A histidine sits among the oily and aromatic side chains of our site, offering a hydrogen bond in otherwise largely nonpolar company. It belongs to our target, a DUF3793 domain-containing protein from Eubacteriales.

Here is the target sequence, which may be one domain of the protein: MSDKYLVDCCSGTLAAIKCASLFSCTPECDADLNDWIAEKNAELNTRGIHLYVLKRCESCALVYVFRISQLRRTLEDPKNRDFLLRYGYPVGTGDLYLCLSHLKERMRGCSSSTFPHEIGVFLGYPLCDVTGFIDNCGKNYTVSGLWKSYTGKEEAGRTFSRLNKCHHIYWQLWVSGRRSILQLTVAG

And here is the 63-residue minibinder we start from: MLTEKERELIRELREVAAKRGLVLDSDDPEEVIDEAFDIAQYFDDQYKLDNEFDEIIDKYREE

Backbone model:
Amino acid sequence: MSDKYLVDCCSGTLAAIKCASLFSCTPECDADLNDWIAEKNAELNTRGIHLYVLKRCESCALVYVFRISQLRRTLEDPKNRDFLLRYGYPVGTGDLYLCLSHLKERMRGCSSSTFPHEIGVFLGYPLCDVTGFIDNCGKNYTVSGLWKSYTGKEEAGRTFSRLNKCHHIYWQLWVSGRRSILQLTVAG
Amino acid sequence: MLTEKERELIRELREVAAKRGLVLDSDDPEEVIDEAFDIAQYFDDQYKLDNEFDEIIDKYREE
């Protein structure tokens, strides 16, 4: 497993611009993936970054990278909790890993027609954008970038631009050897 | 009834999605396109995935 996934796919989360990122990767085997996840968790947990495997398929894995304090706040929000209850999430327990385990189960064996679009909450998308997407079947959105927005196109557009700039800067700093993953990771 | 061109579009989109652990269900050409981008939005490397899908769609639509 290469650390490039963190810079290429998770720069906004490393920079604390967004609460979480999702990426796919092609590990050589389960041990290669598991060893890398354990290494990165040991390295980045001190900065508030955690890695969680959401799905393991034959040739790929889906990895969720998140800032634990921000995810906790997201799951404690009453509107988010009410929404997630509709999908069976154990939001009353106070244990965010029980919620992640439920998301993992929702991801298991899913296809495009059964995909858990509530994952947008776990990725820090505004609830109105998540519910707007689900209610409108992904149409009539105002702005598209890392997610579809149904409410505030100018604010969403500024966020998309900020994330793209962060990705470009972080990639240049890392690929040139001027910064390590840890040096690129904002603490919190 | 699907044309050969439509079947190839669906097959190619499904292959790109499958490399990311994603399954696209629909047998309708326009619906499978929508499904591909609907799921891609959750990945932070979305721009790479969008580009792969767009290349396939552009080839399909240029004829």

Every structure we discuss is computed, and every effect comes from comparing predicted interfaces, with nothing measured. Each round makes its substitutions on the running best.

## Round 1: D25E and D38E

We begin with D25E, in a binder loop, and D38E, in helix 2, and the pair scores below the starting design. D25 hydrogen bonds with the target's run of serines, S111, S112 and S113. The longer glutamate keeps most of this but loses the bond to the S113 backbone, while E38 stays against target F133 and adds Y141. Perhaps the serine loop prefers a shorter side chain, though we cannot separate the two substitutions. We keep neither.

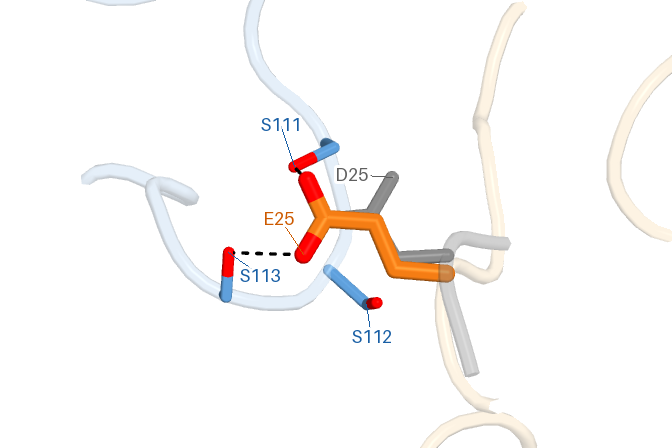
D25E beside target S111, S112 and S113, with the old side chain gray, the new one orange and the target's residues blue. Only one of the repeated predictions is pictured each time, with dashes for its possible hydrogen bonds; the discussion ignores those that don't recur across predictions.

## Round 2: Y42N and F43W

Next come Y42N, in helix 2, and F43W, in the loop just after it, which together are predicted to be severely damaging. Y42 lies against target F115, I119, L123 and Y125 and hydrogen bonds to H117, our histidine. F43 rests on target L22, F23 and L62. The model cannot place either new residue reliably, so we can only suspect that asparagine is too small, tryptophan too bulky, or both. The starting design stays.

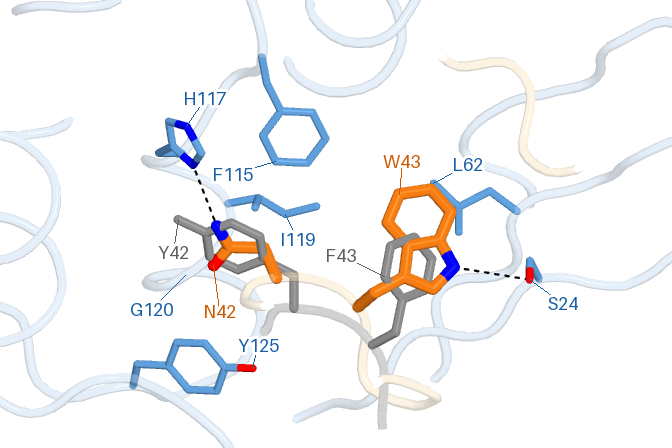
Y42N and F43W, with target residues including L62, F115, H117 and Y125.

## Round 3: Y42R

Now we take Y42R alone, and the design is far less likely to bind, by the model. The arginine has no dependable placement, so we reason from the tyrosine it replaces. That ring offers a broad face to the target's hydrophobic side chains and a hydroxyl suited to H117, and a flexible, charged chain is presumably a poor stand-in. We keep Y42.

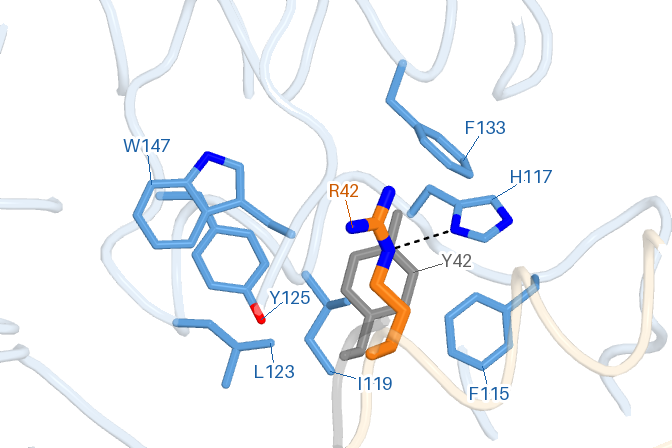
Y42R amid target residues including F115, H117, I119, L123 and Y125.

## Round 4: F43L

With F43L, in the loop after helix 2, predicted binding is improved. Leucine still touches target L22 and F23 but no longer reaches L62, and elsewhere the backbone of binder R20 gains a hydrogen bond to target S24. A smaller hydrophobic side chain may let the surfaces settle together more comfortably. This becomes the running best.

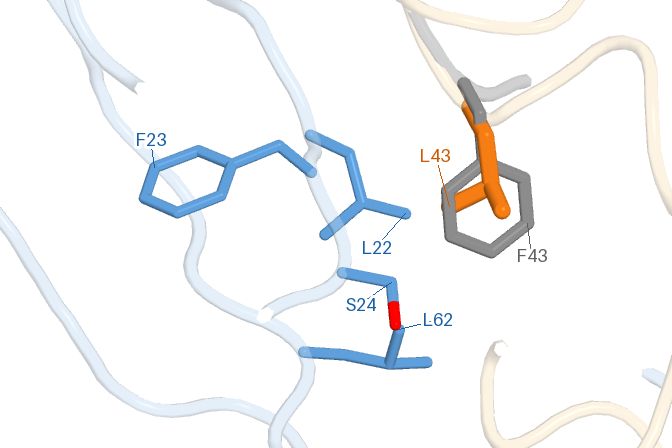
F43L next to target L22, F23, S24 and L62.

## Round 5: R20L

Over in helix 1, R20L comes out far behind in the prediction. Arginine lies against target S24 and bonds to it through the backbone, whereas leucine only grazes S24, K55, C57, C60 and L62. Binder D45 picks up a bond to S24, but D25 loses its packing against target S111, and L43 against target F23. Changes this widespread suggest that R20 helps seat the whole binder, and it stays.

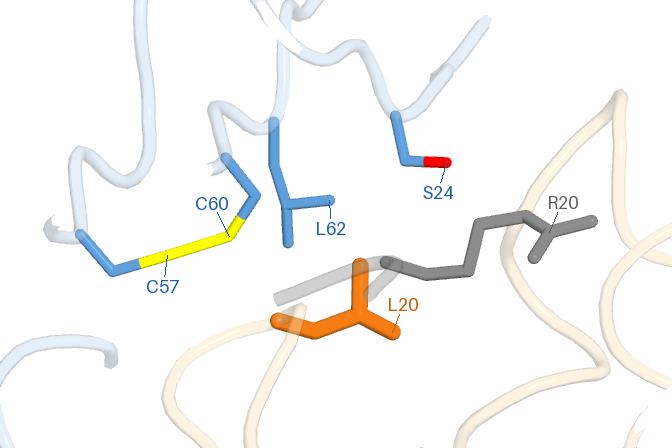
R20L near target S24, C57, C60 and L62.

## Round 6: K48R

K48R, in helix 3, leaves predicted binding essentially unchanged. Lysine forms a salt bridge with target D8, and arginine does the same, so either positive side chain seems to serve. The running best keeps its lysine.

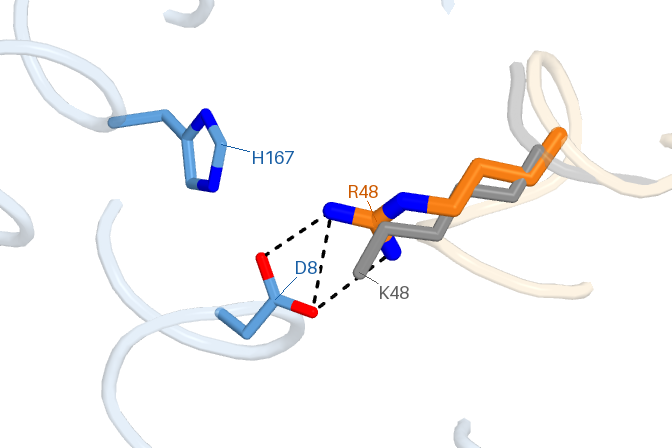
K48R with target D8 and H167.

## Round 7: D38S and Y42A

Back in helix 2, D38S and Y42A together score far below the running best. S38 gives up a salt bridge to target K148 and only brushes F133 and H117. Of the tyrosine's partners, alanine keeps just F115. New contacts from binder Q41 and D44 to the target loop around W147 do not make up the difference. Round 3 makes the missing ring our main suspect, although D38S may contribute. Both are dropped.

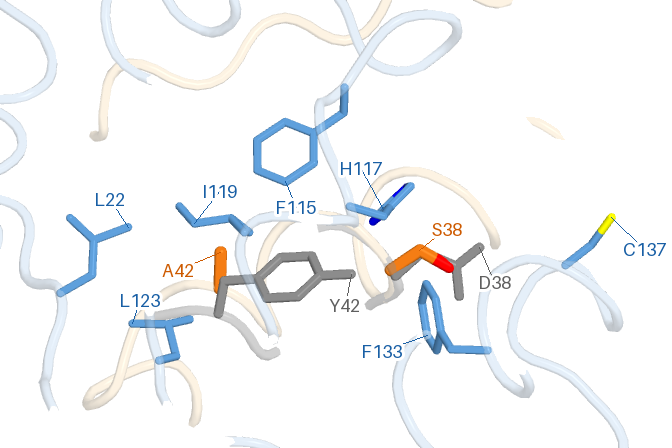
Y42A and D38S, with target residues including F115, H117, I119, L123 and F133.

## Round 8: I39L and N51A

Pairing I39L, in helix 2, with N51A, in helix 3, is predicted to be advantageous. The contacts do not tell us why. Leucine meets target S112 and F115 just as isoleucine does, and position 51 has no lasting contact with the target in either form. Both new residues generally suit a helix better than those they replace, which might help, but we cannot credit either alone. Both join the running best.

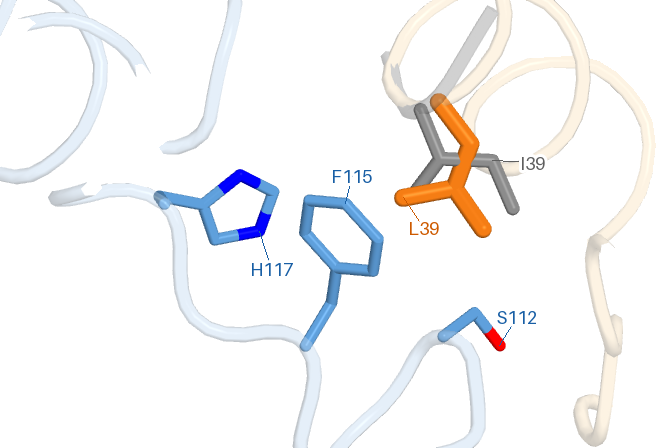
I39L beside target S112, F115 and H117.

## Round 9: D38N

D38N removes a charge from helix 2 and is predicted to be tolerated, with no real gain. Asparagine, similar in shape to aspartate, stays against target F133 while the salt bridge to K148 disappears. We can infer that this bridge adds little. D38 remains in the running best.

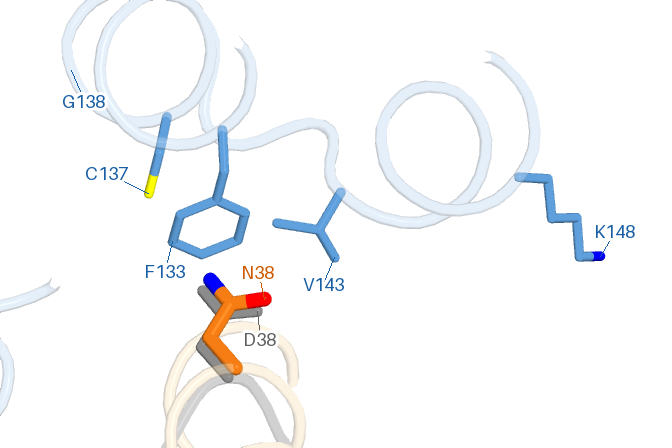
D38N with target residues including F133, C137 and K148.

## Round 10: D44G

In the loop between helices 2 and 3, D44G comes out ahead in the prediction. Look at what is given up: a salt bridge to target K18, a hydrogen bond to S21, and packing against C9 and S21. Only the backbone bond to target L22 survives.

The neighbours adjust, however. Binder Q41 leaves target F133 and bonds to the backbone of K148, and binder Y47 gains packing and a hydrogen bond with target D8. Glycine's flexibility may permit this, or the aspartate may have cost more to strip of water than its contacts repaid. We carry G44 forward.

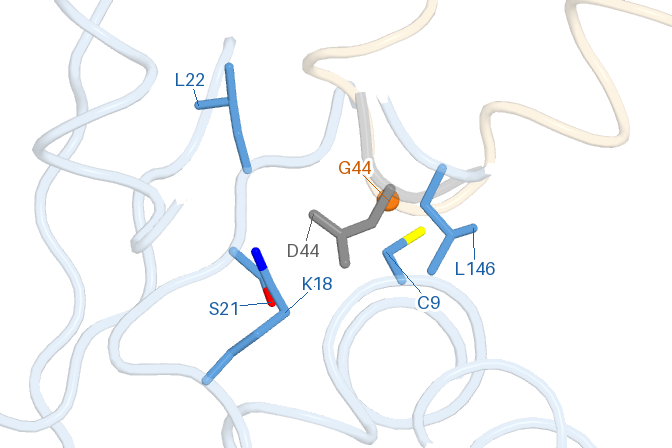
D44G among target C9, K18, S21, L22 and L146.

## Round 11: D34E and D45A

With D34E in helix 2 and D45A in the following loop, the design scores about level with the running best. Glutamate preserves the salt bridge to target K139. Position 45 shifts from target C9 to D8, while binder Y47 stops resting against D8. These look like fairly even exchanges, and we adopt neither substitution.

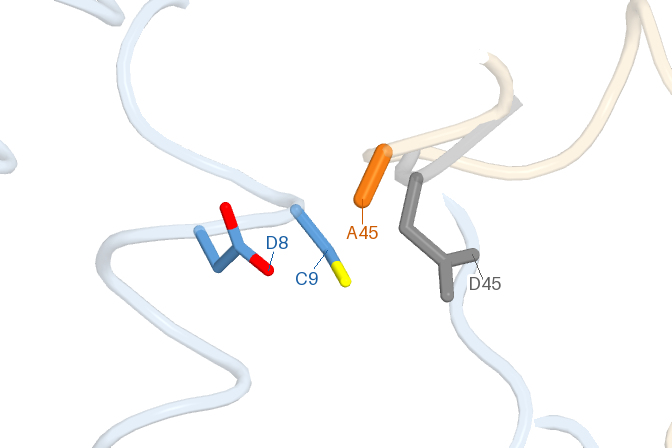
D45A next to target D8 and C9.

## Round 12: D25S

We return to the loop after helix 1 for D25S, and predicted binding is about the same. Serine lets go of target S111 but retains hydrogen bonds with S112 and the backbone of S113. That backbone bond is the one glutamate loses in round 1, which fits the idea that a short polar side chain suits this spot. We stay with D25.

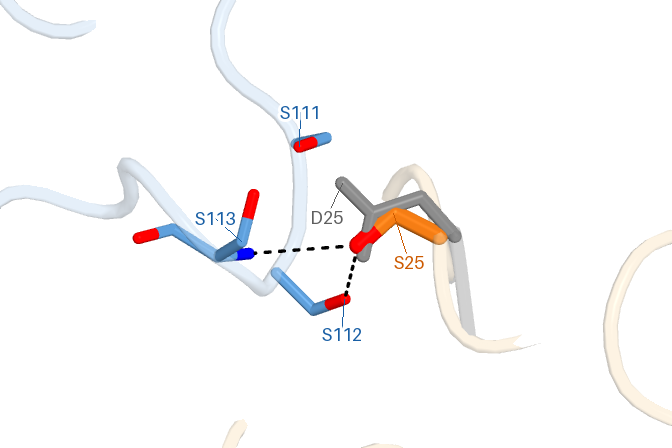
D25S alongside target S111, S112 and S113.

## Round 13: L22M and L24M

In the same binder loop, L22M and L24M together reduce predicted binding. The leucines only skim the target, whereas M22 settles against target F115 and M24 against S112. Meanwhile binder L39 loses its packing with target S112, Q41 its bond to K148, and Y47 its packing with D8. The methionines may win their contacts by nudging the rest of the binder out of place. The leucines stay.

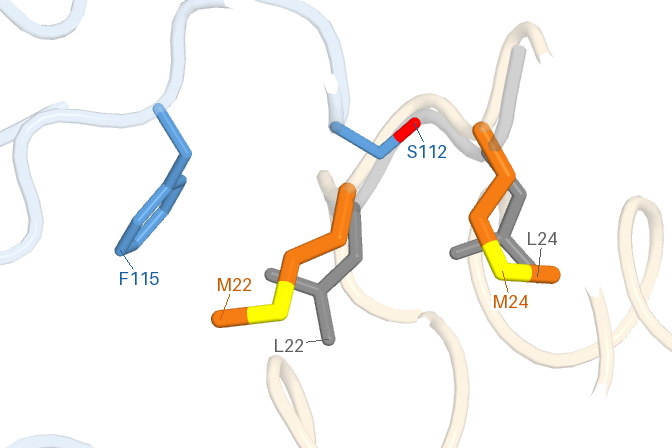
L22M and L24M with target S112 and F115.

## Round 14: Q46S

Q46S, early in helix 3, comes out neither ahead nor behind in the prediction. Glutamine lies against target L146 and bonds to its backbone, while serine makes no consistent contact. Elsewhere, binder L43 gains contact with target S24, Y47 loses its packing with target D8, and D45 approaches the like charge of D8. The glutamine's contacts appear dispensable, but with nothing gained we retain Q46.

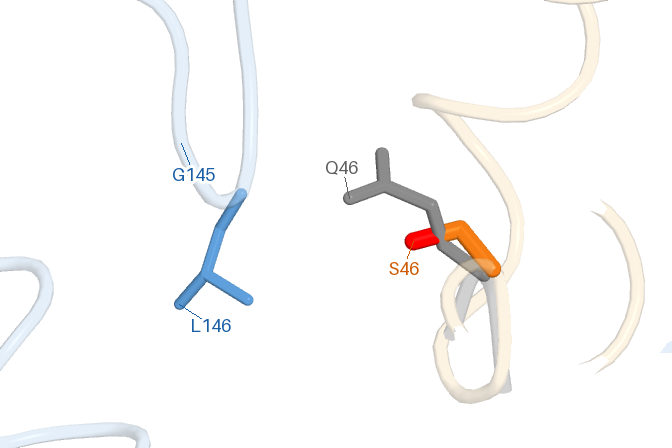
Q46S near target G145 and L146.

## Round 15: Y47K

One step along helix 3, Y47K leaves the design about as likely to bind, by the model. Tyrosine touches target D8 and H167 and hydrogen bonds to D8, whereas lysine bonds to N164. Binder Q41 regains target F133 and Q46 bonds to the backbone of G145, while L43 slips off F23. Gains and losses plausibly cancel, and Y47 stays.

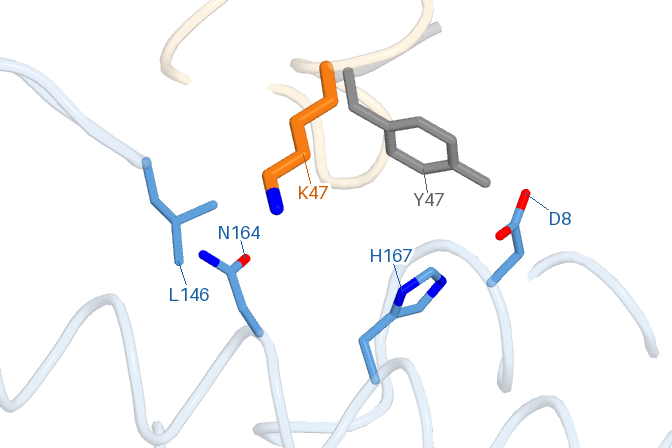
Y47K with target D8, L146, N164 and H167.

## What this target wants

The best design overall carries I39L, F43L, D44G and N51A, and it scores far above the start, with a confidently predicted interface.

Here is its sequence: MLTEKERELIRELREVAAKRGLVLDSDDPEEVIDEAFDLAQYLGDQYKLDAEFDEIIDKYREE

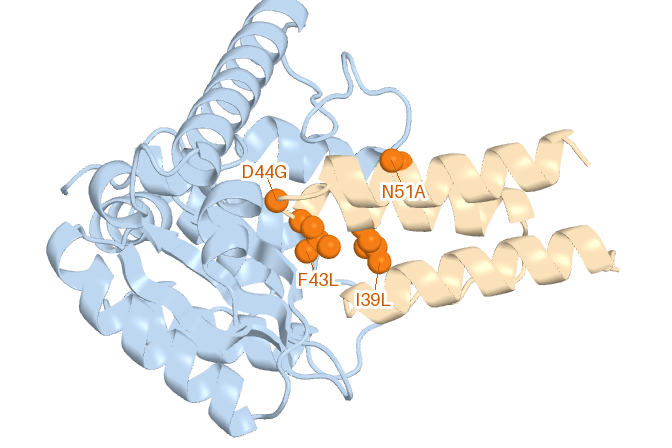
The whole final complex, with the target pale blue, the binder pale orange and the side chains that differ from the start as orange spheres.

So what do the predictions favor? Above all, they favor tyrosine at binder position 42, nestled among target F115, I119, L123 and Y125 and bonded to H117, and arginine at 20, against target S24. They prefer leucine to phenylalanine at 43, facing target L22 and F23, and glycine to aspartate at 44, where a backbone bond seems enough. Leucine at 39 and alanine at 51 are supported only as a pair.

Around this core, a short polar residue at 25 suits the target's serine loop. Either acid at 34 pairs with target K139, and lysine or arginine at 48 pairs with target D8. Positions 45 to 47 accept the substitutions tried, and 38 can do without its charge.

The predictions argue against giving up the ring at 42 or putting leucine at 20. They also disfavor lengthening the acids at 25 and 38 together, or placing methionines at both 22 and 24, where new local contacts come with losses across the rest of the interface.